The target is an AsnC family transcriptional regulator from Alphaproteobacteria.

Target sequence: MSDLIDELDARILDLIQEDASLSVADLAERVGLSPSPCWRRIKRLEDLGVIRKRVTLLDADKLGLGFEVYVSVKLSLPSRTNLEAFEACLTNWPEVVACATVTGHEDYVLRVMTSDMHAYDDFLRDKLLASDLVSGVESRIVMRTVRSTTAVPIRLTMHGESKETPKLIARDGGRQGA

Starting binder: GIIVERKDLGSVKIQASGLTPEDEEELLRLMTADIAYAKEKRMAIILQVKPAGKDKDGNPLFAYIFLVFEPGDKPKN

Here is the predicted structure of the unmutated complex.
Amino acid sequence: MSDLIDELDARILDLIQEDASLSVADLAERVGLSPSPCWRRIKRLEDLGVIRKRVTLLDADKLGLGFEVYVSVKLSLPSRTNLEAFEACLTNWPEVVACATVTGHEDYVLRVMTSDMHAYDDFLRDKLLASDLVSGVESRIVMRTVRSTTAVPIRLTMHGESKETPKLIARDGGRQGA
Amino acid sequence: GIIVERKDLGSVKIQASGLTPEDEEELLRLMTADIAYAKEKRMAIILQVKPAGKDKDGNPLFAYIFLVFEPGDKPKN
Repeated sequence: MSDLIDELDARILDLIQEDASLSVADLAERVGLSPSPCWRRIKRLEDLGVIRKRVTLLDADKLGLGFEVYVSVKLSLPSRTNLEAFEACLTNWPEVVACATVTGHEDYVLRVMTSDMHAYDDFLRDKLLASDLVSGVESRIVMRTVRSTTAVPIRLTMHGESKETPKLIARDGGRQGA
Repeated sequence: GIIVERKDLGSVKIQASGLTPEDEEELLRLMTADIAYAKEKRMAIILQVKPAGKDKDGNPLFAYIFLVFEPGDKPKN
């Protein structure tokens, strides 16, 4: 199935996800293209929205935002109106860095960052629990982050098309002269 | 008030409701200390908070259940 991306596109995207500062010339060299066709592939991926945006990642611990919590939220009455009202509040709460609806008994799971337990309690009392929308929260305080990545695992969608050396053996999948 | 149950293996259960501002500060002090302890001992923490009405001045009140336990030893309700 020749869908949205091919093998060269996937290799370009993996490189960009790891280091977005690579020039087109650097990317082209690494994937075995000249710069012009590499640039056209990147442009197409941007036009399609596969390359969504470029951001800088920050170290929250070094910035004093090391108190991280996964929060399960239960609404008092999970009507569509109340779901929409709750979701609208989230844009005003910078502490909430992620929110998903989930299957099961809770309505939402949030990822929340604050400076410490006092700031987290303030967030709970002054924001999350401030309205009648929320009947309760369960907080799972992060003790240690074992793994965190922004990378999309593109290779999981490329069934049976790869003839390259597995990346588990080589760091970037490049040719080994040996 | 605040009710604290501490067990031999370092497990903790704190239940708090009907808190004055002074009680809230004491609760935060206790939880902060037990979070530090849990991090050192690699124990799990669950904090449950729910609305518990309002005081006479209309300020919201909350009920807290704070649990520290060994991973794999999920507390019973």

All structures and binding outcomes here are predictions from modeled target–binder complexes, not measurements.

## Round 1: K74E

The binder's K74 sits in a loop, without steady contact with the target. Reversing its charge is expected to help, and K74E enters the baseline, the best design so far. E74 forms a salt bridge with target R140, and binder I46 now packs against that arginine too. A lysine is probably a poor neighbor for its positive charge.

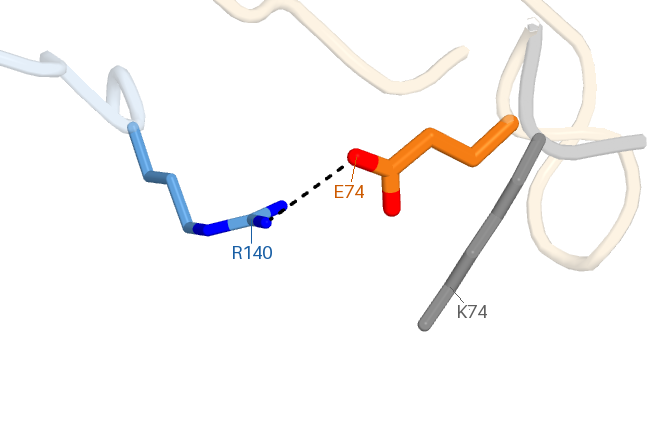
K74E beside target R140, with the old side chain gray, the new one orange and the target blue. Each close-up shows one of several predicted models, with close polar atoms joined by dashes; the text follows the consensus of the predictions, so the two can differ.

## Round 2: T32S + I45F

In the binder, T32 of helix 1 grazes target M117, while I45 of strand 3 hydrogen-bonds backbone to backbone with target I141 and packs against I141 and M143. The pair scores far below the baseline and is dropped. No reliable bound arrangement emerges. Phenylalanine may be too bulky here, though T32S could contribute.

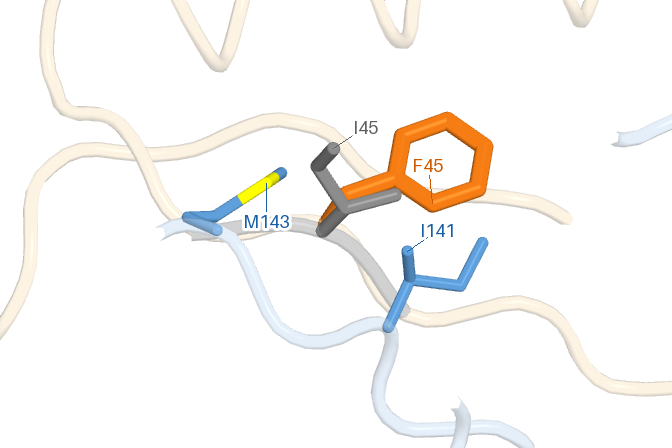
I45F with target I141 and M143.

## Round 3: E24R + Q48R

Binder E24, in helix 1, has no lasting target contact; Q48, in strand 3, packs against and hydrogen-bonds to target E138. This variant scores above the baseline, and both replacements are kept. R24 forms salt bridges with target D121 and D122, although it also lies against the like-charged R125. R48 forms one with E138. Matching these acidic residues probably explains the gain, but neither replacement is tested alone.

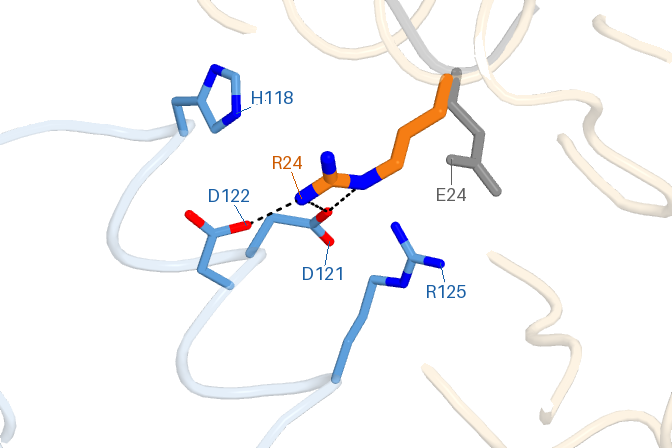
E24R among target H118, D121, D122 and R125.

## Round 4: I46D + L47Y

On binder strand 3, I46 rests against target E138 and R140, and L47 pairs with the backbone of target S139. Together, the replacements are expected to hurt badly, so the baseline stays. D46 puts negative charge beside E138, while Y47 keeps the backbone bond and presses on target M117, Y120 and S139. The binder also loses R48's salt bridge and packing by I45 and Y64. Repulsion and crowding may both disturb the strand.

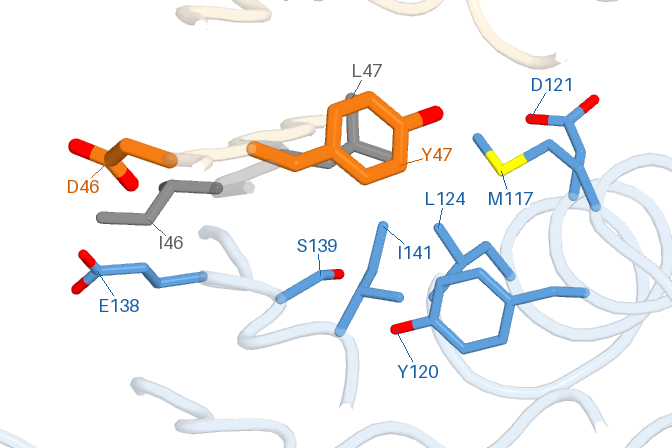
I46D + L47Y with target residues including M117, Y120, E138 and S139.

## Round 5: I45W + R48Y

Binder I45 has packing and a backbone hydrogen bond with target I141, and R48 has its salt bridge to target E138. The result scores below the baseline and is set aside. W45 touches target I141 and M143 but loses the backbone bond, and Y48 trades the salt bridge for a hydrogen bond. Either loss could account for the decline.

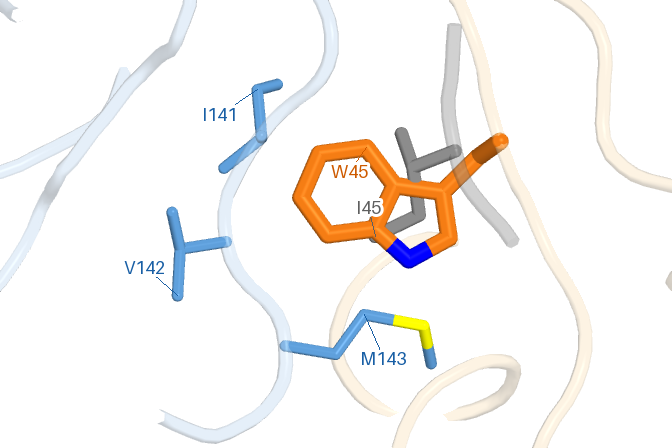
I45W next to target I141, V142 and M143.

## Round 6: L28T

L28, on binder helix 1, lies against target H118 and D121. Threonine here is expected to hurt, and leucine stays. T28 still reaches H118 but no longer D121, suggesting that a short, polar side chain covers this part of the target helix less well.

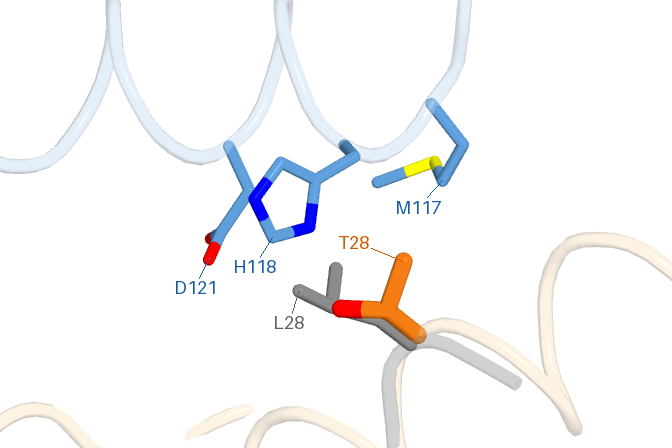
L28T facing target M117, H118 and D121.

## Round 7: E74Q

Binder E74 forms a salt bridge with target R140 but also sits near the negative E138. Glutamine scores about level with the baseline and is not adopted. Q74 only brushes R140, so the gain in round 1 may owe more to removing lysine than to making the bridge.

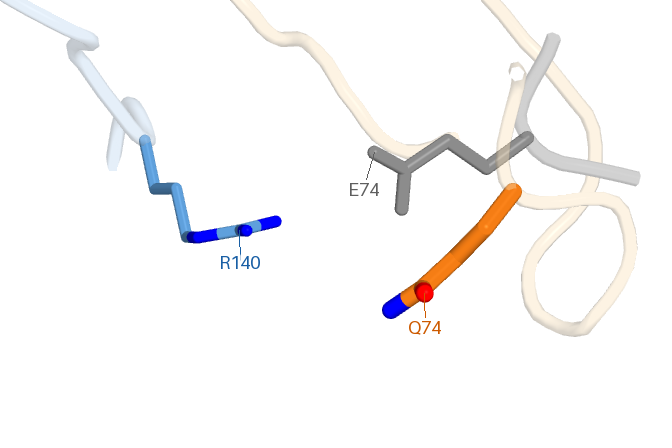
E74Q near target R140.

## Round 8: I46S + V49W

Binder I46 contacts target E138 and R140. Farther along strand 3, V49 nestles against target L124 and L129 and pairs with the backbone of V137. The combination falls far below the baseline and is discarded. The modeled complex is too uncertain to read contacts from. Tryptophan may overfill the space by the leucines, and serine may give up useful packing.

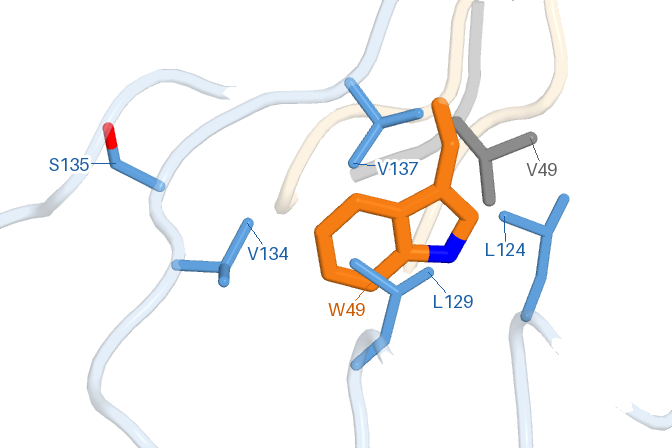
V49W with target L124, L129, V134, S135 and V137.

## Round 9: M31I + K39L

On binder helix 1, M31 touches target M117 and K39 touches target M143. Replacing both is expected to hurt, so neither change is kept. I31 and L39 retain the same partners, and the contacts leave the decline unexplained.

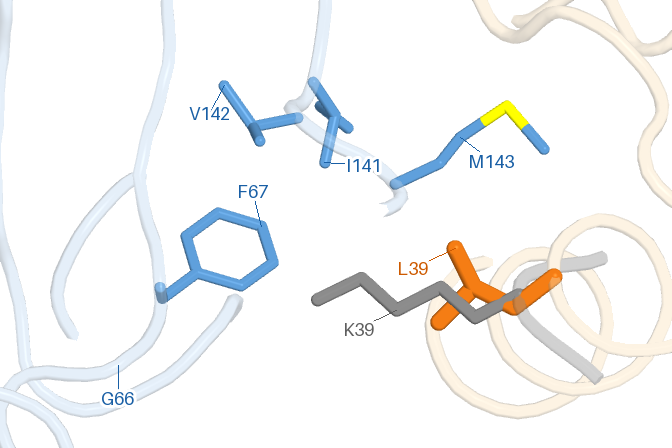
K39L near target G66, F67, I141, V142 and M143.

## Round 10: K39F

This time binder K39, which leans on target M143, changes alone. The predicted effect is neutral, and lysine remains. F39 reaches target I141 as well as M143, so the site appears to accept a ring without rewarding the extra packing.

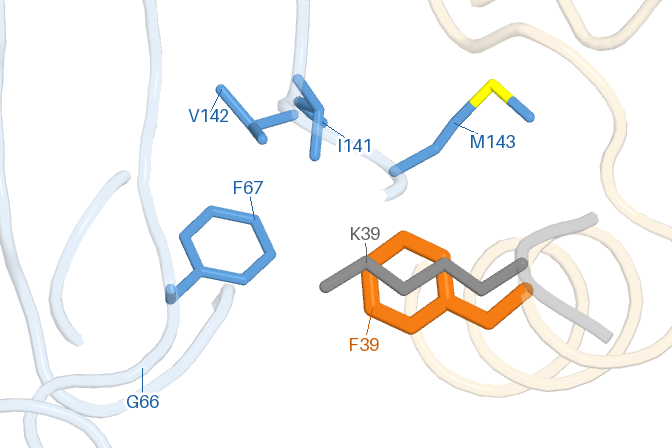
K39F with target G66, F67, I141, V142 and M143.

## Round 11: K50R

K50, on binder strand 3, only skims target S135 and G136. Arginine is expected to make little difference and is not carried forward. Its contact is just as faint, as might be expected for a conservative replacement at the interface's edge.

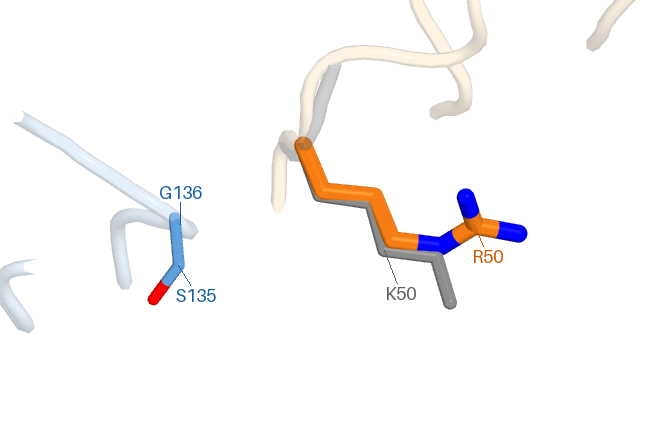
K50R beside target S135 and G136.

## Round 12: I45A + L61Q

Binder I45 packs against target I141 and bonds to its backbone, whereas L61, on binder strand 4, has no steady target partner. The pair scores above the baseline and becomes the new one. A45 preserves both interactions with I141, and Q61 stays out of contact. A small side chain may let the strands pair more comfortably, but the contacts show no clear cause, and L61Q may share the credit.

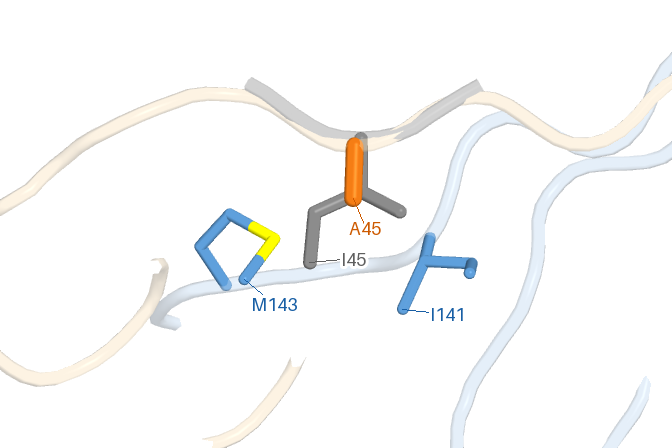
I45A with target I141 and M143.

## Round 13: L47F + Y64W

The backbone of binder L47 hydrogen-bonds to target S139. Y64, on binder strand 4, packs against and hydrogen-bonds to target D121. These replacements score far below the baseline, which stands. F47 keeps the strand pairing and contacts target M117 and L124, while W64 leaves D121 for target L129. Binder V49 loses target L124, and binder F62 loses target R125. The larger rings probably displace their neighbors, and the missing D121 bond may add to the cost.

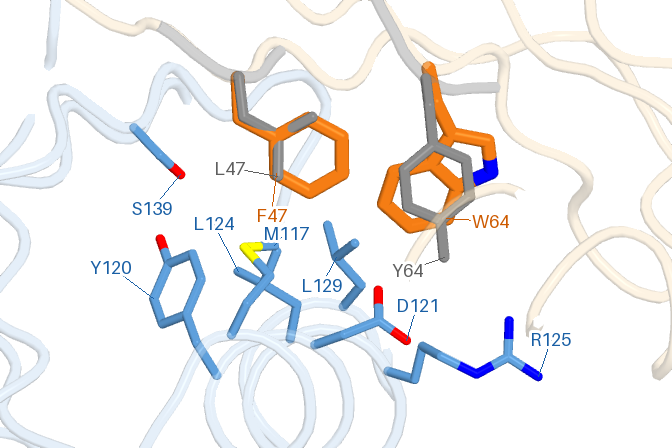
L47F + Y64W among target residues including M117, D121, L124 and L129.

## Round 14: L9D

L9 lies in a binder loop with no regular target contact. With aspartate, the design scores about the same, and the baseline is unchanged. D9 does not engage the target either, which probably explains the indifference.

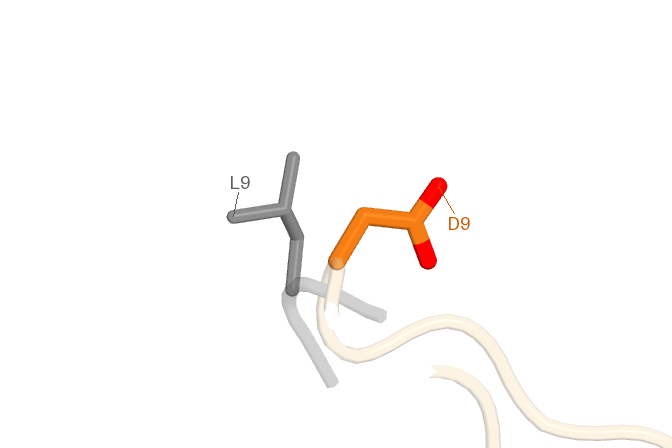
L9D, with no target residue close enough to draw.

## Round 15: R24Q + L28V

Binder R24 bridges to target D121 and D122 and lies against R125. In the current baseline, binder L28 covers target M117, H118 and D121. The pair is expected neither to help nor to hurt and is not kept. Q24 hydrogen-bonds to D121, V28 holds H118 and D121, and binder V49 slips off target L124. Less repulsion from R125 may offset the lost salt bridges. Valine, unlike the similarly sized threonine, is nonpolar and keeps the D121 contact, which may be why it is tolerated.

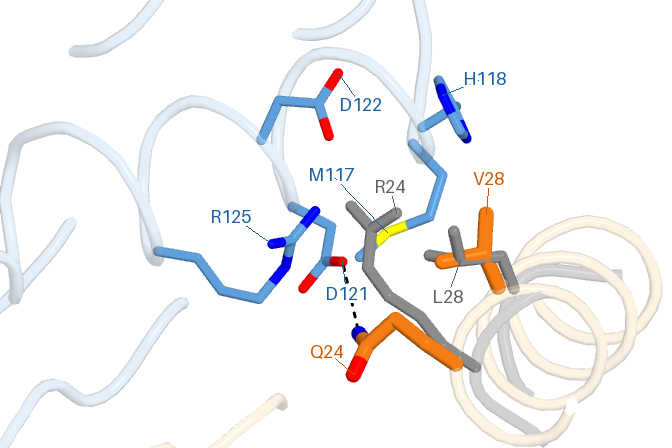
R24Q + L28V facing target M117, H118, D121, D122 and R125.

## Round 16: R42G + F62Y

R42, in a binder loop, sits near the like-charged target R144, and F62, on strand 4, rests on target R125 and L129. The variant scores on a par with the baseline, which is retained. G42 removes the charge opposition without making a contact, and Y62 keeps the packing while adding a hydrogen bond to R125's backbone. The contacts do not explain why these bring no net gain.

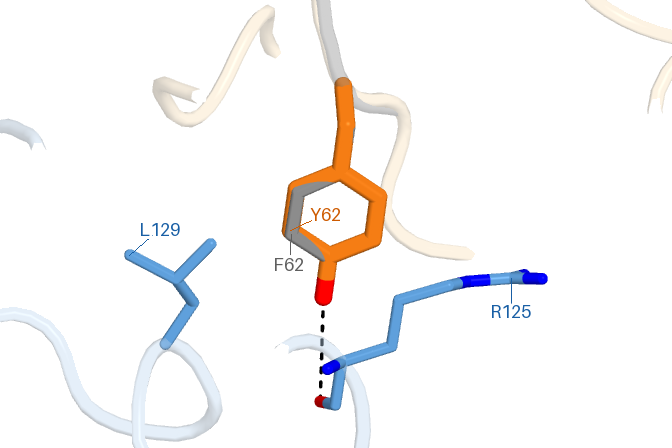
F62Y against target R125 and L129.

## What the predictions favor

The best design carries E24R + I45A + Q48R + L61Q + K74E. It scores far above the start, and its interface is confidently modeled.

Final binder: GIIVERKDLGSVKIQASGLTPEDREELLRLMTADIAYAKEKRMAAILRVKPAGKDKDGNPQFAYIFLVFEPGDEPKN

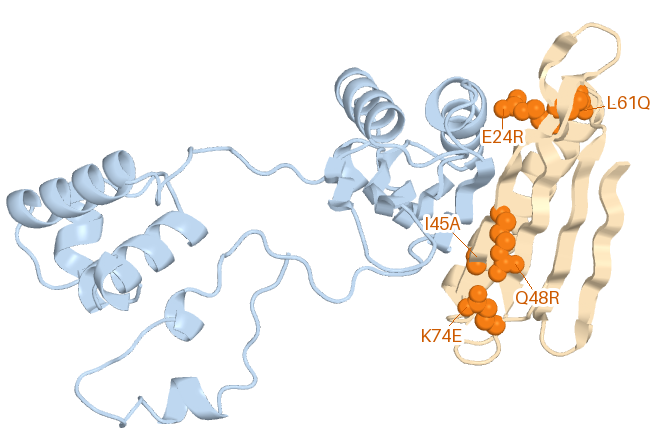
The final complex, with the target pale blue, the binder pale orange and side chains that differ from the start as orange spheres.

The predictions favor a binder whose strand 3 pairs with the target's strand, joining binder positions 45, 47 and 49 to target I141, S139 and V137. Small or aliphatic side chains suit this stretch: alanine at 45, isoleucine at 46, leucine at 47 and valine at 49. Alongside it, binder L28, M31 and I35 supply nonpolar packing around target M117, binder F62 covers target R125 and L129, and binder Y64 hydrogen-bonds to target D121.

Around that core, the favored binder residues are arginine at 48 facing target E138, arginine or possibly glutamine at 24 facing target D121, and glutamate or glutamine rather than lysine at 74 near target R140.

The predictions argue most strongly against aromatic rings at binder positions 45, 47 and 49. Every variant with one scores lower, although each also carries a second replacement. Threonine at 28 is disfavored on its own, and short polar or acidic residues at 46 are suspect, as is tryptophan at 64.